# An antibody Fv against a Fusarium ketoreductase domain

Target, a ketoreductase (KR) domain-containing protein from Fusarium oxysporum: MSSYVISGVSRGIGFELLRQLSENPANSVFGLVRNKAAVETKVAAEIGRSNIYIIQADTTDPDALKKAAQVVSEKTNGTLDYIIA

Starting Fv: VH: EVQLQESGPSLVKPSQTLSLTCSVTGDSITNGDLSWIRKFPGNKLEYMGYISFKGSTYYHPSLKSRISITRDTSKNQYYLQLNSVTTEDTATYYCARGSYVYWGQGTSVTVSS VL: DIVLTQSPATLSVTPGDSVSLSCRASQSVGYRLHWYQQKSHESPRLLIKYGDDPYSGIPSRFSGSGSGTDFTLSINSVETEDFGMYFCQQDNTLPTTFGGGTKLEIK

Folding the sequences together gives this model.
Amino acid sequence: MSSYVISGVSRGIGFELLRQLSENPANSVFGLVRNKAAVETKVAAEIGRSNIYIIQADTTDPDALKKAAQVVSEKTNGTLDYIIA
Amino acid sequence: EVQLQESGPSLVKPSQTLSLTCSVTGDSITNGDLSWIRKFPGNKLEYMGYISFKGSTYYHPSLKSRISITRDTSKNQYYLQLNSVTTEDTATYYCARGSYVYWGQGTSVTVSS
Amino acid sequence: DIVLTQSPATLSVTPGDSVSLSCRASQSVGYRLHWYQQKSHESPRLLIKYGDDPYSGIPSRFSGSGSGTDFTLSINSVETEDFGMYFCQQDNTLPTTFGGGTKLEIK
């Protein structure tokens, strides 16, 4: 089981990484986005998998990133295998 | 925006094959996984299996000998076949996409002689 | 198969009451436990993902907690539209399994 955190997953390369890494149901894939509601809806409509966890965070805001890191740590029980920017 | 709708017979005789269709609108079925789930009388939910966006299948071990899940990407439809049904297969059948945010309305199937 | 045991089977409450619904897994599912609501003649509706993450648009009175084997769905100040069935579901280990449900009904 591998855990991934990806920033900038609303479109482009980041979104495609969500798609490809989630193909293995043993992976846990965490995506950081500015608008959780829009991306959760998009992921549900377009990728259709349940091993993706979308976290609302503005990557330009250090306080938001600190809060997101805490959520990831709690969800992974302190275990995180890969970080992709 | 993505919508799923089950269709098929409401009554099937024992020993026959139950055949259901899940029609999808609002997105291509090549973009997501589809699960079949049924709810028995008494509100018990059972996961039956799924077909992935690549066309690979997984079936619940208790059903593996008699279940088939297929799709037709040109019609944007999925299919469930359940062979050799008994009255124990009486249930409401749902198709659900991905993380189960999108569910069909369900179709009620009674297996009775 | 991972067995999910929900308790109680039925909760009879008055609107405005706060309630907690339990889901216990036969082995650890980590954070991969999800909660659904199903009202009469409707399809299931996703409420909580991954133990404690409300899905977009879910009222704030719904919350989840727990990890591993013990999970709780809490409804703060039940509203009349909340009556119905509540199911937990795990997808940590195939086959995916559902709990037996808790019926929330008006007293």

The site centred on the target's Gly48–Asn51 loop. Around it lay helices bearing Glu23, Lys36 to Ala45, and Lys75, and strands bearing Ser28, Phe30 and Tyr53. Binder residues carry the prefix H: (heavy) or L: (light), target residues have none, and numbering is sequential along each chain.

All structures and binding effects were computed rather than measured, and may be mistaken. Each round compared a mutation with the reference, the best design up to that point.

## CDR-H3 and CDR-L2 along the helix and loop

Round 1 changed H:Val101, which rested against Ala44, to Tyr. Grafting this mutation onto the reference greatly loosened its predicted grip, and it was discarded. The variant could not be placed reliably on the target. A phenol ring may have been too bulky for a position so near the helix.

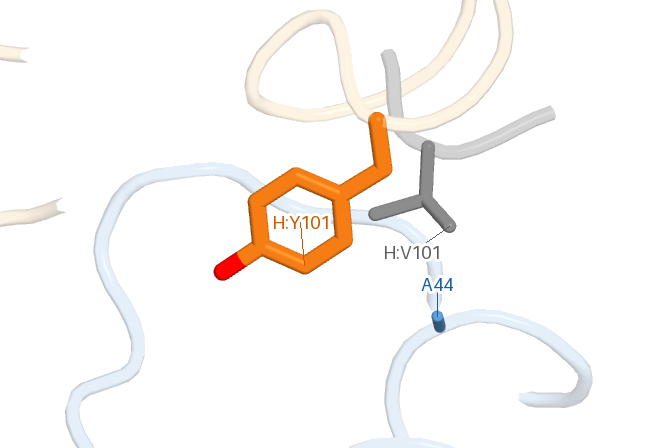
H:Val101 to Tyr beside Ala44, with the old side chain gray, the new one orange and the target blue. Here and below, any dashes link polar atoms that lie close in one sampled model; the text counts only contacts that most of the models share.

Round 2 changed L:Asp53 to Glu. The aspartate formed a salt bridge with Lys36 and lay against Tyr53, close to the like charge of Glu40. Modelling suggested that the mutation severely hindered recognition, and it was dropped. No dependable pose emerged. Since the charge was conserved, the extra methylene probably misplaced the carboxylate between Lys36 and Glu40.

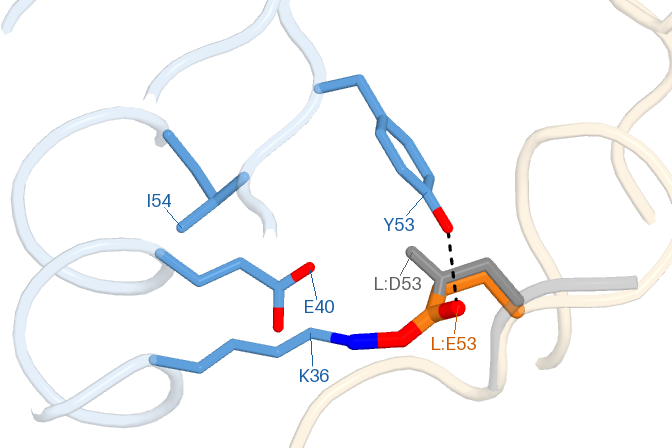
L:Asp53 to Glu, with Lys36, Glu40, Tyr53 and Ile54.

Round 3 changed H:Ser99, which touched Ser50, to Glu. The predicted binding outlook was strongly negative, so serine stayed. The variant's position on the target was uncertain, but glutamate may have been too long to fit against the loop.

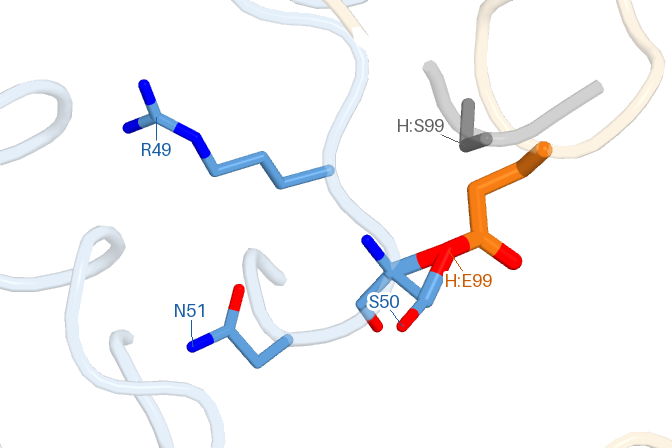
H:Ser99 to Glu, with Arg49, Ser50 and Asn51.

Round 4 changed H:Val101, the neighbour of Ala44, to Leu. Within the binder, this change sharply decreased predicted affinity and was rejected. Again no trustworthy pose was found. Taken with tyrosine, the result suggested little room for anything larger than valine, even another aliphatic residue.

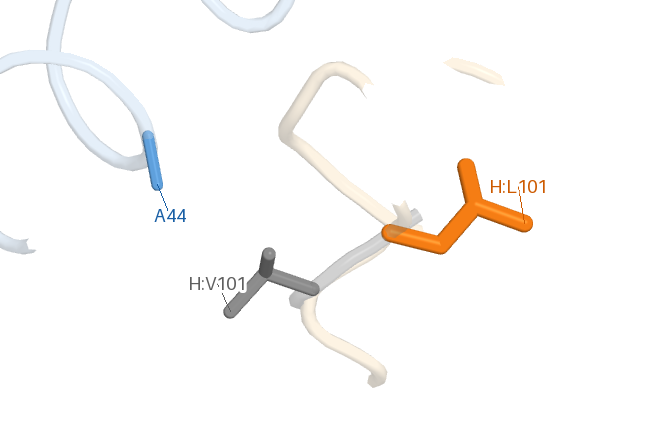
H:Val101 to Leu beside Ala44.

Round 5 changed H:Ser99 to Gly, removing the side chain next to Ser50. The variant was predicted to bind about as tightly as the reference, which was retained. Glycine made a backbone-to-backbone hydrogen bond with Gly48, perhaps offsetting the lost contact. The serine hydroxyl appeared dispensable.

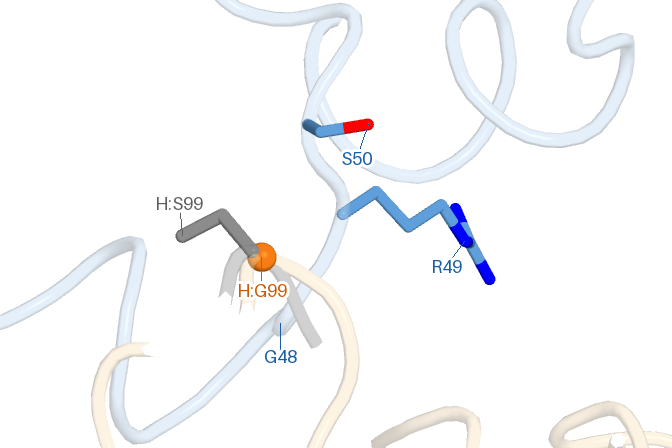
H:Ser99 to Gly, with Gly48, Arg49 and Ser50.

Round 6 changed L:Tyr55, which only grazed Glu40, Thr41 and Ala44, to His. The computed result was much weaker binding, and tyrosine stayed. Histidine gave no reliable pose. Such faint contacts did not explain the loss, though the larger, less polar ring may have supported the binder's own surface.

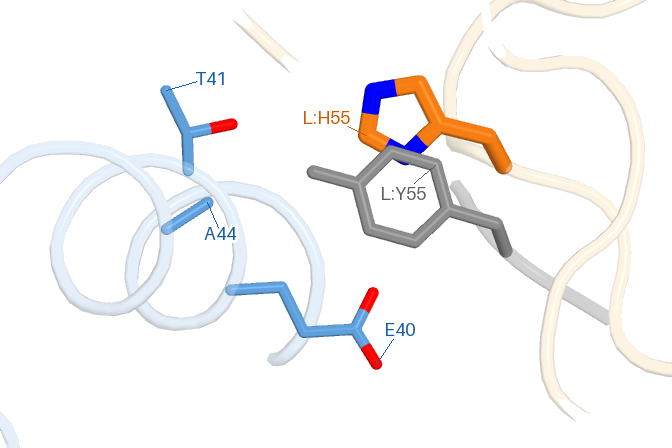
L:Tyr55 to His, with Glu40, Thr41 and Ala44.

Round 7 changed the same lightly touching L:Tyr55 to Asp. Grafted onto the reference, it loosened the predicted grip, though less than histidine had, and was set aside. Its pose was also unresolved. Repulsion from Glu40 was possible, but loss of the tyrosine ring was common to both variants.

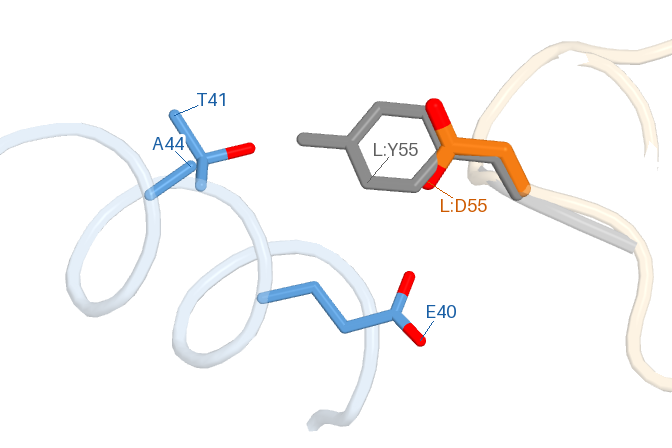
L:Tyr55 to Asp, laid onto the earlier design's pose, with Glu40, Thr41 and Ala44.

## The flanks of the site

Round 8 changed L:Tyr31, which hydrogen-bonded to Ser28 and leaned on Lys75, to Met. Modelling suggested that recognition was essentially unaffected, and the reference stood. Methionine lost the hydrogen bond and merely brushed Lys75, so these peripheral contacts probably contributed little.

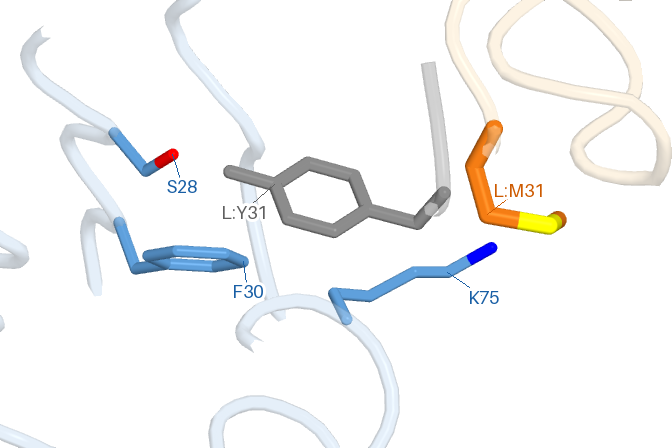
L:Tyr31 to Met, with Ser28, Phe30 and Lys75.

Round 9 changed H:Phe53, which lay against Glu23 and Arg49, to Leu. The predicted outlook for binding was negative, and the mutation was not kept. No firm pose was obtained. Leucine offered these charged residues neither a flat aromatic face nor a polar group, which may explain the decline.

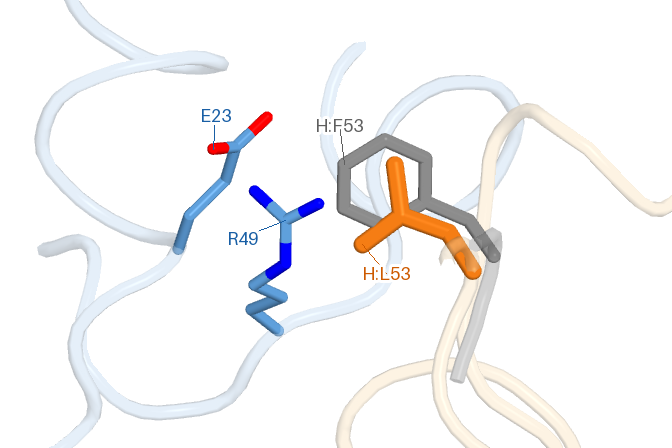
H:Phe53 to Leu, with Glu23 and Arg49.

Round 10 changed L:Tyr55, at the fringe of Glu40, Thr41 and Ala44, to Lys. The change greatly decreased predicted affinity and was discarded. The complex could not be modelled with assurance, despite a possible charge partner in Glu40. With both charges disfavoured, the position seemed to need a largely nonpolar ring.

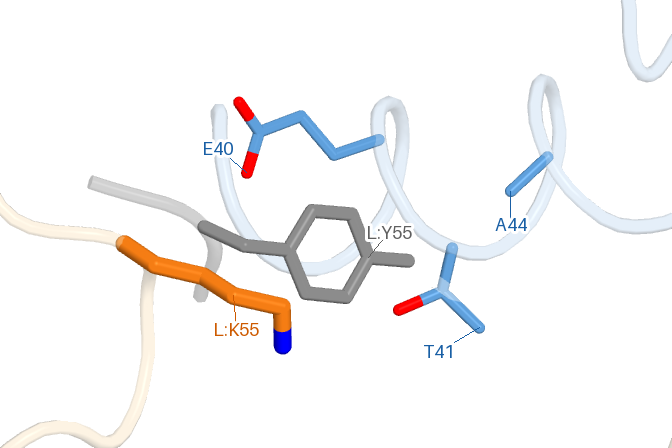
L:Tyr55 to Lys, with Glu40, Thr41 and Ala44.

## Around the Gly48–Asn51 loop

Round 11 changed H:Ser99, in contact with Ser50, to Asp. The complex was predicted to bind more tightly, and this variant became the reference. Aspartate made a backbone-to-backbone hydrogen bond with Gly48 and nestled against Gly48, Arg49 and Ser50, while L:Tyr50 gained contact with Ser50.

Glycine had made the same bond without benefit, and glutamate had carried the same charge at a heavy predicted cost. The advantage therefore probably came from a short side chain that fitted the loop, perhaps helped by the positive charge of Arg49.

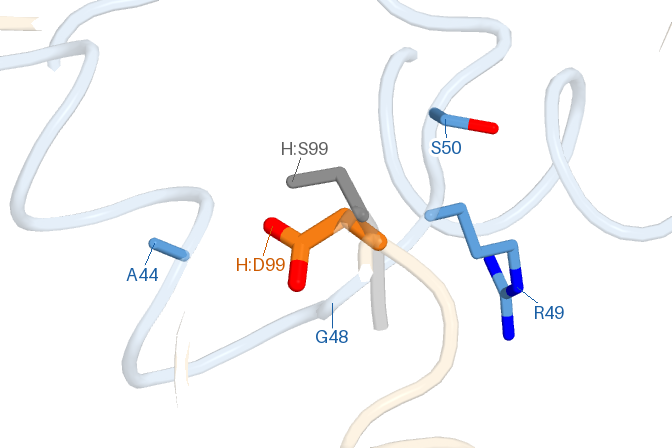
H:Ser99 to Asp, with Ala44, Gly48, Arg49 and Ser50.

Round 12 changed H:Phe53, the ring against Glu23 and Arg49, to Asn. The computed result was tighter binding, and the mutation joined H:Asp99 in the reference. Asparagine hydrogen-bonded to Arg49. Leucine, similar in size, could not have done so, which suggested that polarity mattered, although it had been tested before H:Asp99 was present.

The light chain's contacts also shifted. L:Arg32 gained a hydrogen bond to the Ser50 backbone, L:Tyr31 lost its bond to Ser28, and L:Tyr50 lost packing against Ser50 and Ile52.

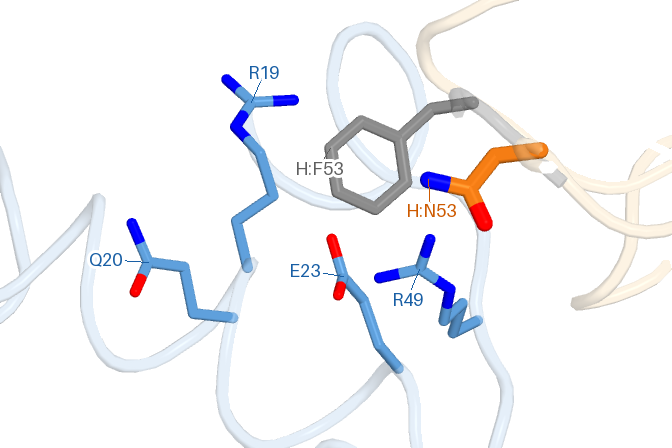
H:Phe53 to Asn, with Arg19, Gln20, Glu23 and Arg49.

Round 13 changed L:Tyr50 to Trp. The tyrosine lay against Tyr53 and hydrogen-bonded to the backbones of Ser50 and Ile52, while its own backbone bonded to Lys75. Grafting on tryptophan improved the predicted grip, and it was carried forward.

Tryptophan kept the Ser50 and Lys75 bonds and spread across Phe30, Asn51, Tyr53 and Lys75. The broader indole probably covered this partly aromatic patch well enough to outweigh the loss of the Ile52 bond and of L:Lys49's packing against Glu40.

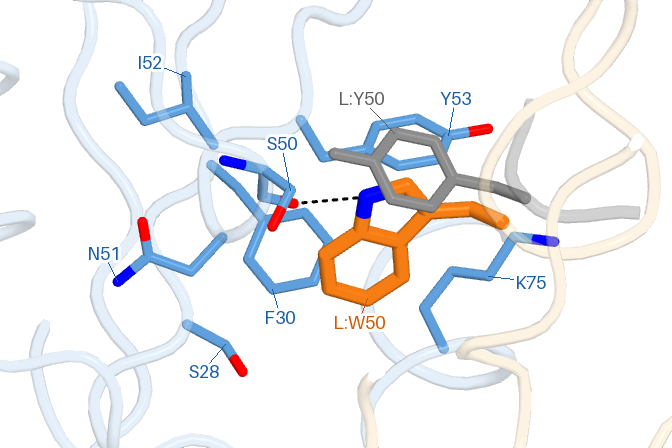
L:Tyr50 to Trp, with Phe30, Ser50, Asn51, Ile52, Tyr53 and Lys75.

## Along the helix from Glu40 to Glu46

Round 14 changed H:Asp27, which skimmed Ala45 and Glu46, to Asn. Modelling suggested no real effect on recognition, and aspartate stayed. Asparagine hydrogen-bonded to the Ala45 backbone and removed a negative charge near Glu46. At this edge, competition from water may have left little to gain.

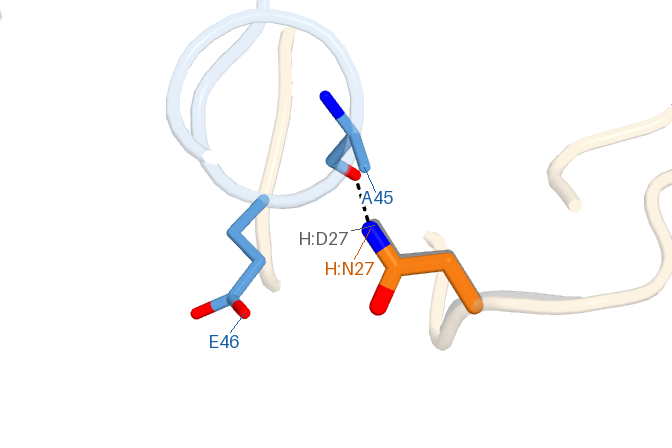
H:Asp27 to Asn, with Ala45 and Glu46.

Round 15 changed L:Tyr55, by then resting on Glu40, to Phe. The predicted binding outlook was about neutral, so the reference held. Phenylalanine lay against Ala44 instead, and H:Asn53 gained a hydrogen bond to Glu23. Set beside the earlier histidine, aspartate and lysine variants, this suggested that the benzene ring mattered and the hydroxyl did not.

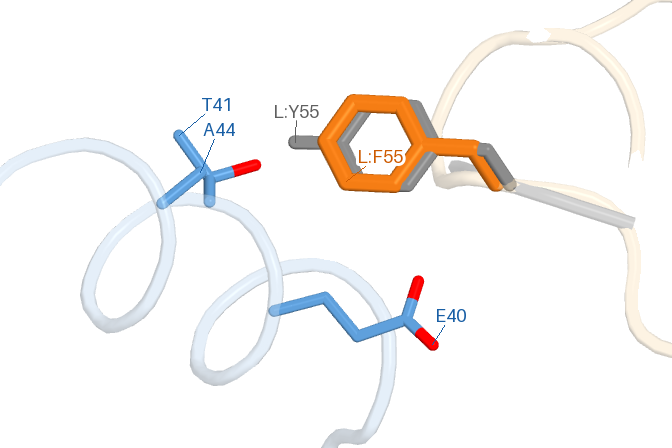
L:Tyr55 to Phe, with Glu40, Thr41 and Ala44.

Round 16 changed L:Pro54, in glancing contact with Glu40, to Lys. The change left predicted affinity roughly unaltered and was not adopted. Lysine stayed just as marginal and formed no salt bridge, so it probably faced solvent. Elsewhere, H:Asn53 bonded to Glu23 and L:Lys49 no longer sat near the like charge of Lys36, without evident benefit.

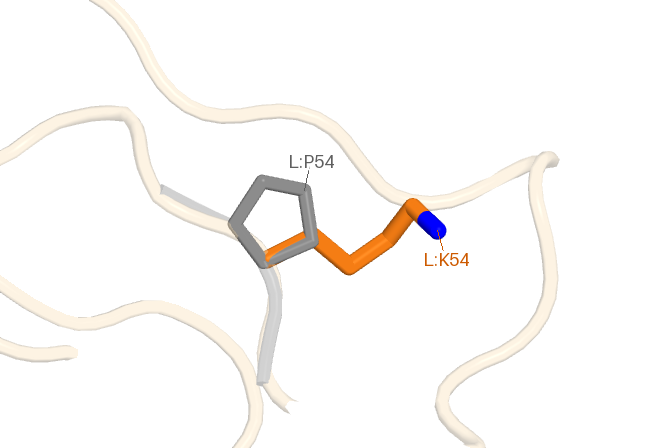
L:Pro54 to Lys, with no target residue near enough to be drawn.

## What the predictions favored at this site

The best design came from round 13 and combined H:Ser99 to Asp, H:Phe53 to Asn and L:Tyr50 to Trp. It was predicted to bind far better than the starting Fv, with a confidently modelled interface.

Final Fv: VH: EVQLQESGPSLVKPSQTLSLTCSVTGDSITNGDLSWIRKFPGNKLEYMGYISNKGSTYYHPSLKSRISITRDTSKNQYYLQLNSVTTEDTATYYCARGDYVYWGQGTSVTVSS VL: DIVLTQSPATLSVTPGDSVSLSCRASQSVGYRLHWYQQKSHESPRLLIKWGDDPYSGIPSRFSGSGSGTDFTLSINSVETEDFGMYFCQQDNTLPTTFGGGTKLEIK

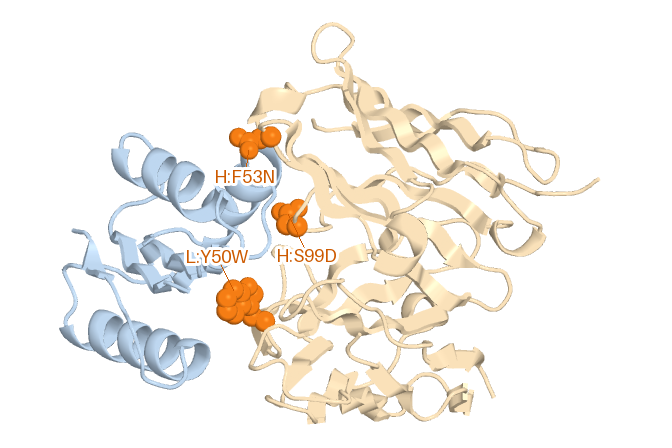
The whole final complex, with the target pale blue, the binder pale orange and the side chains that differ from the start as orange spheres.

The predictions favored short polar side chains against the target's loop: aspartate at H:99 along Gly48 to Ser50, and asparagine at H:53 bonding to Arg49. The neighbouring Phe30 and Tyr53 patch suited a broad aromatic, tryptophan, at L:50. The helix favored a compact valine at H:101, a short acid at L:53 facing Lys36, and tyrosine or phenylalanine at L:55.

Salt bridges from H:Asp33 to Arg49, H:Lys54 to Glu23, L:Lys49 to Glu40 and L:Asp52 to Lys75 surrounded these contacts, although their individual worth was not tested. The mutations tried at L:31, L:54 and H:27 mattered little.

The changes to avoid, by these predictions, were larger residues at H:101, glutamate at H:99 or L:53, leucine at H:53, and histidine or a charged residue at L:55.